# Antibody contacts on an Aquibacillus YuzB family protein

The target was a YuzB family protein from Aquibacillus, possibly a single domain of it. Its site comprised a largely helical stretch carrying two methionines and several neighbouring loops. The binder was an antibody Fv. All structures were modelled, and every binding effect is a prediction drawn from them.

Target: MGILSKLLGKNGPKKIECCETNLMMFYSDEDLDNFEDFADEHGLEIKEMECLDNCEECPLSPYAVFDKQKIFADSPEEVLTKIKDIITKEQTT

Starting design: VH: QVQLQQSGAELARPGASVKLSCKATGYTFTGYEMQWVKQRPGQGMEWIGAINPATGSTRYTQKFKGKATLTADKSSSTAFMQLRSLASEDSAVYYCARLILEGHRVLFDYWGQGTTLTVSS VL: QAVVTQESALTTSPGETVTLTCRSSTGAITAAHFANWVQEKPDHLFTGLIGGTSYRAPGVPARFSGSLIGDKAALTITGAQTEDEAIYFCALLYRATTVFGGGTKLTVL

Backbone model:
Amino acid sequence: MGILSKLLGKNGPKKIECCETNLMMFYSDEDLDNFEDFADEHGLEIKEMECLDNCEECPLSPYAVFDKQKIFADSPEEVLTKIKDIITKEQTT
Amino acid sequence: QVQLQQSGAELARPGASVKLSCKATGYTFTGYEMQWVKQRPGQGMEWIGAINPATGSTRYTQKFKGKATLTADKSSSTAFMQLRSLASEDSAVYYCARLILEGHRVLFDYWGQGTTLTVSS
Amino acid sequence: QAVVTQESALTTSPGETVTLTCRSSTGAITAAHFANWVQEKPDHLFTGLIGGTSYRAPGVPARFSGSLIGDKAALTITGAQTEDEAIYFCALLYRATTVFGGGTKLTVL
């Protein structure tokens, strides 16, 4: 009841939001598979967004938005690590 | 005026290393991805990899992992490519090129003049 | 992995419309491939023309246009000029990699 309720209690499952251009430019097929596996493991939804015509939010680095936080990293792998850290912190508070 | 000025021709022996440079002027160096391309005489173009000059993050074609190392120096607005363990197949012209990445507008625009590398046995 | 294929050579005349094509071995080229067209003139003079399928780089003449035609990316030169004689490379940017075609030698007679 607790963990599932926390994840779903915010009006449905939490989402990893990705810009289409960022995904296509910086994520390999393996990176995308890893994102899908991670989302399935944690009950998350992956949502693709059109690239907003705003260069400040479409950087030269892999990124995603999770829990309304913009997450930038040197690799798609590191993006997932940062998301996992956020999930872990929420579960220990 | 955007300009990518590459270092001069190199002559090297097999087994050596070389470091090629690409100096950017006329724009904010850290705002654009820099890409590196190999062209052998009479052959097509091979993509080597790309670097984010702001962070130093890199991407490489599998063939060039372990062969090429891309770096960038923000203070001099210069991108570098080191090629190690040189062999005859590394003889080529090497280009740096700037990539615009603005939403769906993803395009090469400016190219360096190329650096000729000759590896003699 | 992907092989990008272009016509090896095409001939046109001044004032004619010519279309160069670009095909991927892995399937249809879509907007997600951000197809690019790059011009090589003598003495290794490279200039980016088109990217993101259809966006012209600044300063590129309007006679150059990019599109998708069926499963292929296309560069169309409407009203070719003698200075358009060059080698034209297609490049696809997809899944963290860039793949170049073999280039098309365009002759303008």

Numbering runs sequentially along each chain. Each round edited the incumbent, the best design up to that point.

## Around the methionines and Asp74

Round 1 paired heavy-chain L99I with light-chain F34W. Leu99 had grazed target Met25, and Phe34 had rested on target Thr21 and Met24. The variant was predicted to be on par with the incumbent, which stayed. Ile99 remained peripheral, while Trp34 also reached Met25, to no evident benefit.

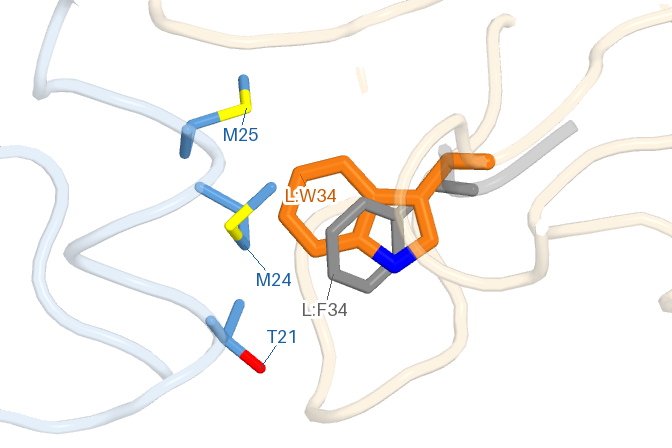
Light-chain F34W beside target Thr21, Met24 and Met25, with the old side chain gray, the new one orange and the target blue. Throughout, dashed lines are the polar contacts of just the one model drawn; the text counts only contacts that most of the models share.

Round 2 combined heavy-chain S57R and light-chain Y94E, at positions touching target Asp74 and Met24 respectively. Predicted binding was weaker. Arg57 hydrogen-bonded to the target backbone at Phe26 and Asp74, but Glu94 found no stable partner, and other contacts with both methionines disappeared. Lost nonpolar packing may have outweighed the new bonds.

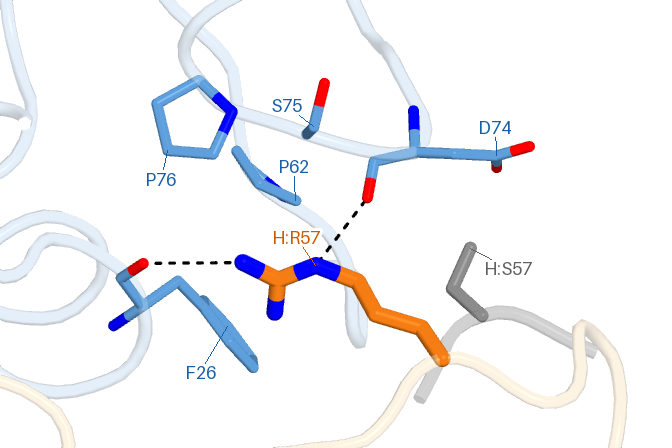
Heavy-chain S57R near target Phe26, Pro62 and Asp74.

Round 3 brought heavy-chain N52K with light-chain F34Y and R95Y. Asn52 had hydrogen-bonded to target Leu60 and Ser61, Phe34 had covered Thr21 and Met24, and Arg95 had bonded to the Met24 backbone and formed a salt bridge with Asp29. Swapping these in was expected to leave a far weaker binder. No reliable pose emerged, so the cause was unresolved.

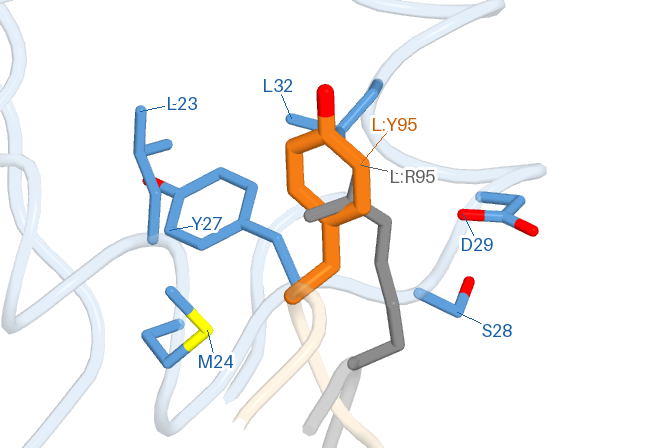
Light-chain R95Y near target Met24, Ser28, Asp29 and Leu32.

Round 4 made heavy-chain R59H and E102D. Arg59 had lain against target Phe26, while Glu102 had skimmed Cys55. The variant was modelled as far looser than the incumbent and could not be placed confidently. Both edits shortened a side chain, but neither could be blamed separately.

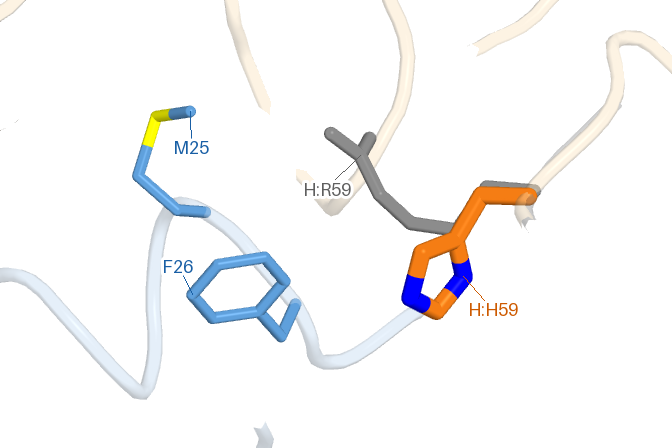
Heavy-chain R59H near target Met25 and Phe26, with the variant laid onto the earlier design's pose.

## CDR-L3 and the base of CDR-H3

Round 5 tested light-chain A96G. Ala96 had made backbone hydrogen bonds with target Met24 and Met25 and nestled against Phe26 and Tyr27. Binding after the edit was predicted to be weaker. Gly96 kept the bonds but lost the aromatic contacts, suggesting that alanine's methyl group filled useful space.

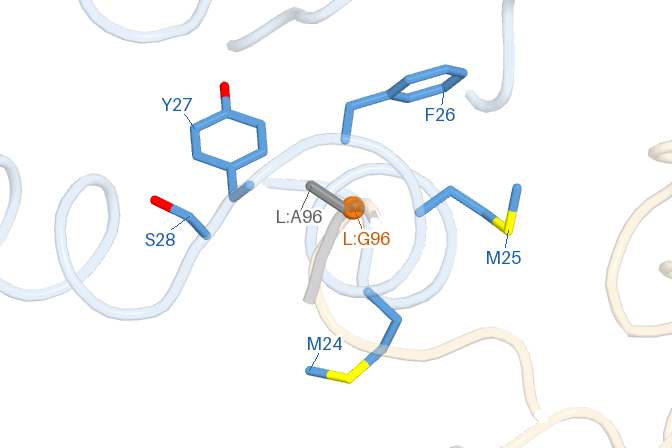
Light-chain A96G beside target Met24, Met25, Phe26 and Tyr27.

Round 6 applied light-chain R95T to the arginine spanning target Met24, Ser28, Asp29 and Leu32. This was expected to leave an equally good binder, and was not kept. Thr95 still touched Met24 and Ser28 and hydrogen-bonded to Asp29, so the salt bridge appeared replaceable.

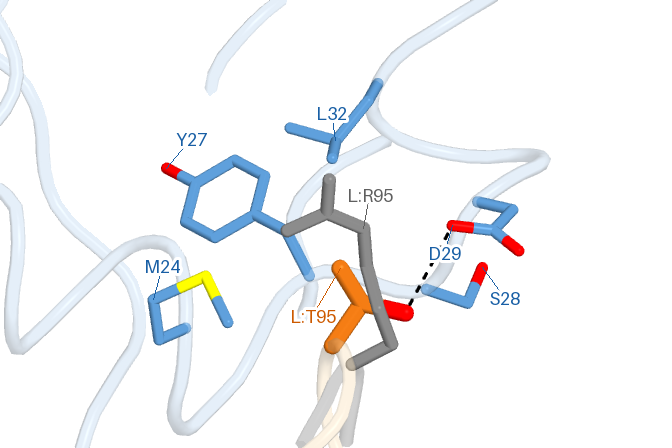
Light-chain R95T near target Met24, Ser28, Asp29 and Leu32.

Round 7 introduced heavy-chain L99F, where leucine had only brushed target Met25. The variant was predicted to be looser than the incumbent. Phe99 packed against Met25, but heavy-chain Val106 lost that methionine, light-chain Ala32 lost Met24, and Asn52 lost its Ser61 bond. In these surroundings, the ring may have displaced its neighbours.

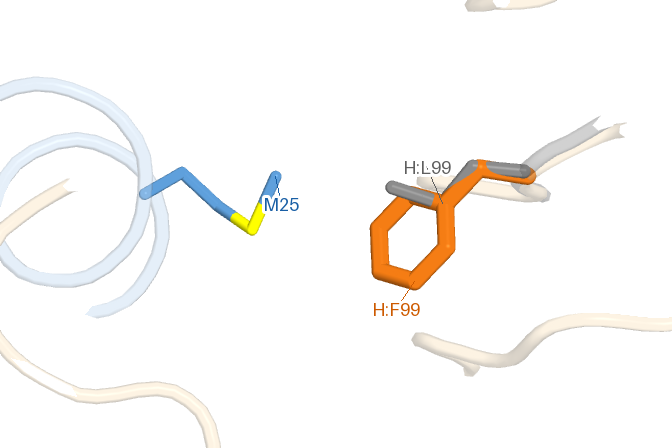
Heavy-chain L99F beside target Met25.

## The tip of CDR-H3

Round 8 joined heavy-chain Y32E and G103N with light-chain Y94R. Tyr32 had grazed target Leu60, Gly103 had hydrogen-bonded through its backbone to Thr21, and Tyr94 had leaned on Met24. Computed binding was weaker. Asn103 bonded to the Cys55 backbone instead, Arg94 scarcely reached Met24, and Glu32 sat near target Glu57. Charge repulsion plausibly contributed.

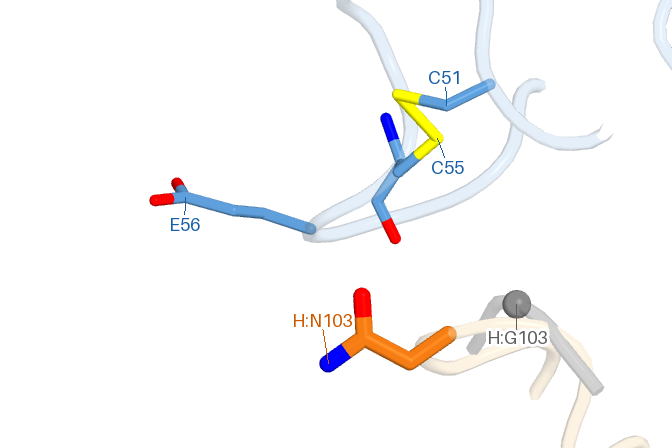
Heavy-chain G103N near target Cys51, Cys55 and Glu56.

Round 9 made heavy-chain S57A, L101I and H104P. Ser57 had touched target Asp74, Leu101 had spanned Met25, Phe26, Cys58 and Leu60, and His104 had skirted Glu20 and Thr21. The edits were expected to leave a stronger binder, which became the incumbent. Ala57 still met Asp74, Ile101 retained only Leu60, and Pro104 grazed Thr21. These contacts did not explain the gain, though proline might have stiffened the loop.

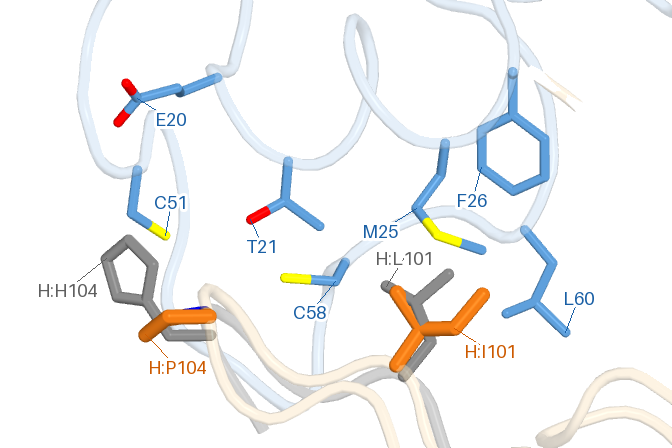
Heavy-chain L101I and H104P near target Thr21, Met25, Phe26, Cys58 and Leu60.

Round 10 paired heavy-chain G103E with light-chain A31I. Gly103 had held its backbone bond to target Thr21, and Ala31 had no lasting contact. The variant was predicted to be looser than the incumbent. Glu103 also bonded to Thr21, while Ile31 stayed unengaged. An added carboxylate may have suited this acidic target poorly.

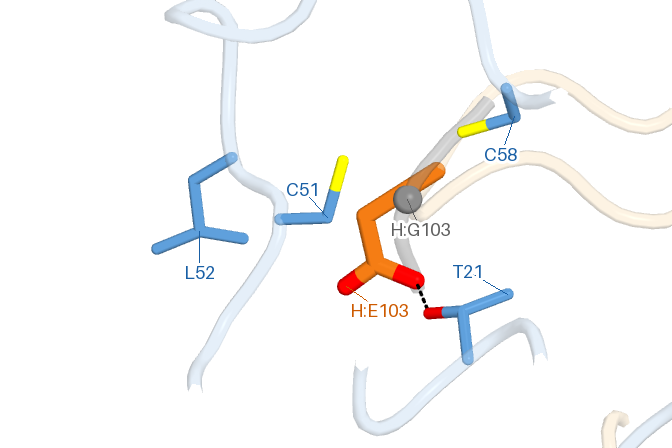
Heavy-chain G103E near target Thr21, Cys51, Leu52 and Cys58.

## The light-chain loops over Met24

Round 11 combined light-chain A32R and R95P. Ala32 had rested on target Met24, and Arg95 had bonded to its backbone and paired with Asp29. Predicted binding was about the same, and the incumbent stayed. Arg32 formed a salt bridge with target Glu48, while Pro95 lost both polar links but packed against Met24, Ser28, Asp29 and Leu32. Shape seemed to matter more than charge at position 95.

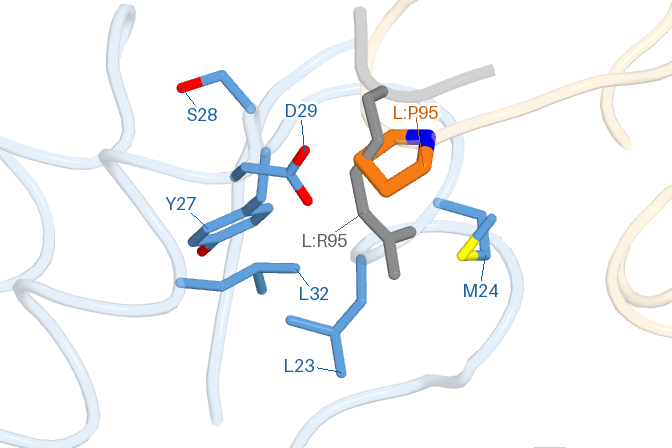
Light-chain R95P near target Met24, Ser28, Asp29 and Leu32.

Round 12 tested light-chain F34G, removing a ring that lay across target Thr21, Met24 and Met25. This was expected to leave a stronger binder, and it was carried forward. Gly34 hardly touched Met24, but heavy-chain Arg59 and Leu99 now packed on Met25, with Arg59 also bonding to its backbone. The vacated space may have let the heavy chain settle closer.

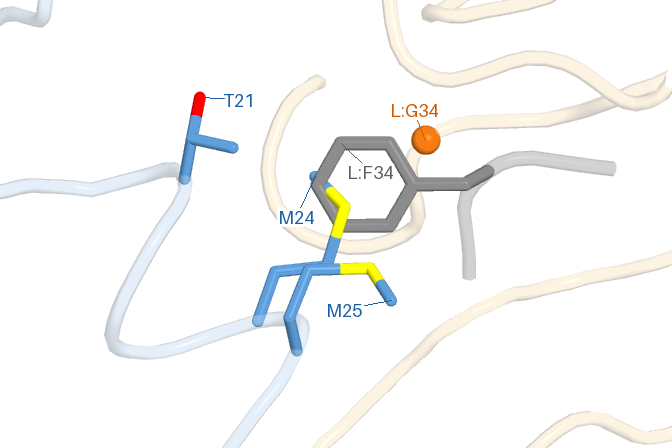
Light-chain F34G near target Thr21, Met24 and Met25.

Round 13 tried light-chain A32R alone, with Ala32 now only skimming target Met24. The variant was modelled as on par with the incumbent and was set aside. Arg32 formed salt bridges with target Glu20 and Glu48, perhaps repaying only the cost of ordering and desolvating it.

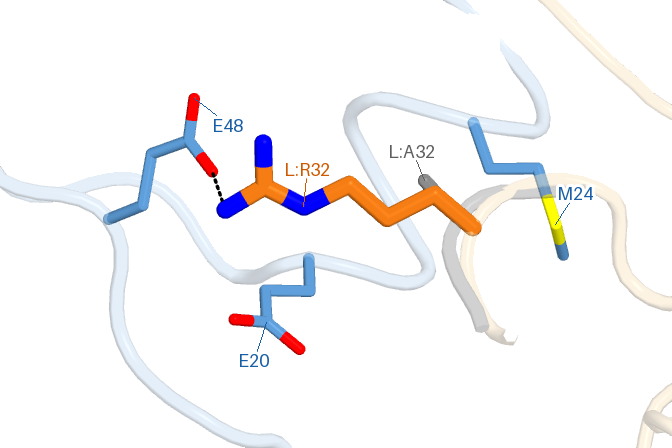
Light-chain A32R near target Glu20, Met24 and Glu48.

## Both chains around Met25 and Phe26

Round 14 made heavy-chain R59W and light-chain L93W and A96W. Arg59 had engaged target Met25 and Phe26, Leu93 both methionines, and Ala96 the Met24 backbone, Phe26 and Tyr27. Predicted binding was far weaker. No dependable pose was found, though crowding by the bulky indoles was a plausible cause.

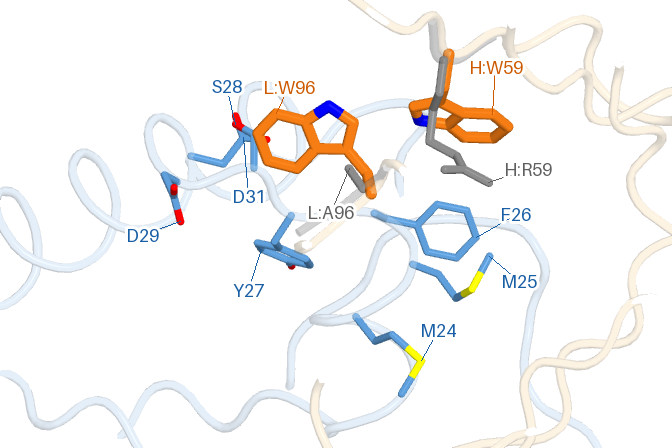
Light-chain A96W and heavy-chain R59W near target Met24, Met25, Phe26 and Tyr27, with the variant laid onto the earlier design's pose.

Round 15 combined heavy-chain G103E and P104Y with light-chain A96G. Gly103 had bonded to target Thr21, Pro104 had brushed Thr21 and Cys51, and Ala96 had touched Phe26 and Tyr27. These edits were expected to leave a far weaker binder. Tyr104 reached target Cys51, Cys55, Glu56 and Glu57, but Glu103 had no stable partner and Gly96 again lost the aromatics. That last loss probably contributed, given round 5.

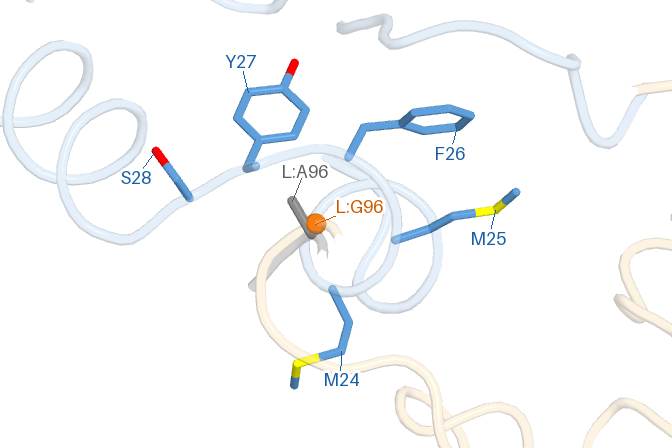
Light-chain A96G beside target Met24, Phe26 and Tyr27.

Round 16 paired heavy-chain L99F with light-chain H33N. Leu99 had by now packed on target Met25, while His33 grazed Met24. The variant was predicted to be tighter than the incumbent and replaced it. Both positions kept their contacts. Heavy-chain Val106 gained Thr21 as Gly103 lost it, light-chain Ala32 gained Glu20, and Ala96 bonded to the Tyr27 backbone. Gly34 may have made room that Phe99 lacked in round 7, although H33N and the other intervening edits could also explain the difference.

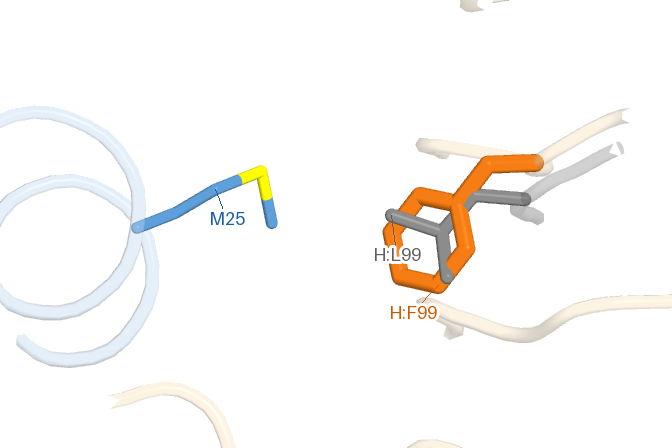
Heavy-chain L99F next to target Met25.

## The interface as a whole

The best design came from round 16 and carried heavy-chain S57A, L99F, L101I and H104P with light-chain H33N and F34G. Its interface was modelled confidently, and it was predicted to bind far better than the start.

Final design: VH: QVQLQQSGAELARPGASVKLSCKATGYTFTGYEMQWVKQRPGQGMEWIGAINPATGATRYTQKFKGKATLTADKSSSTAFMQLRSLASEDSAVYYCARFIIEGPRVLFDYWGQGTTLTVSS VL: QAVVTQESALTTSPGETVTLTCRSSTGAITAANGANWVQEKPDHLFTGLIGGTSYRAPGVPARFSGSLIGDKAALTITGAQTEDEAIYFCALLYRATTVFGGGTKLTVL

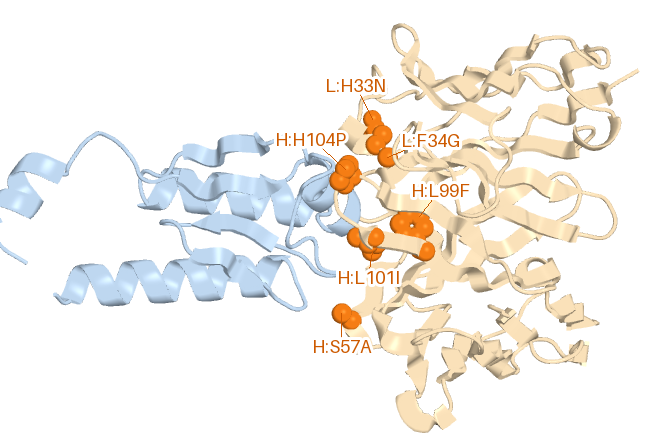
The final complex, with the target pale blue, the binder pale orange and side chains differing from the start as orange spheres.

The predictions favored nonpolar packing around target Met24 and Met25, supplied by heavy-chain Phe99, Ile101 and Val106 and light-chain Ala32 and Leu93, with glycine leaving room at light-chain 34. Light-chain Ala96 offered backbone hydrogen bonds and a small side chain against target Phe26 and Tyr27, while position 95 accepted arginine, threonine or proline. Heavy-chain Asn52 and Arg59 bonded to the target backbone at Leu60 and Met25, and every variant replacing either fared far worse, albeit with other edits present. Heavy-chain Pro104 and light-chain Tyr55 covered the target loop around Asp53.

Extra salt bridges brought no predicted gain. The models argued against glycine at light-chain 96 and, less conclusively, against glutamate at heavy-chain 32 or 103 and clustered tryptophans around the methionines.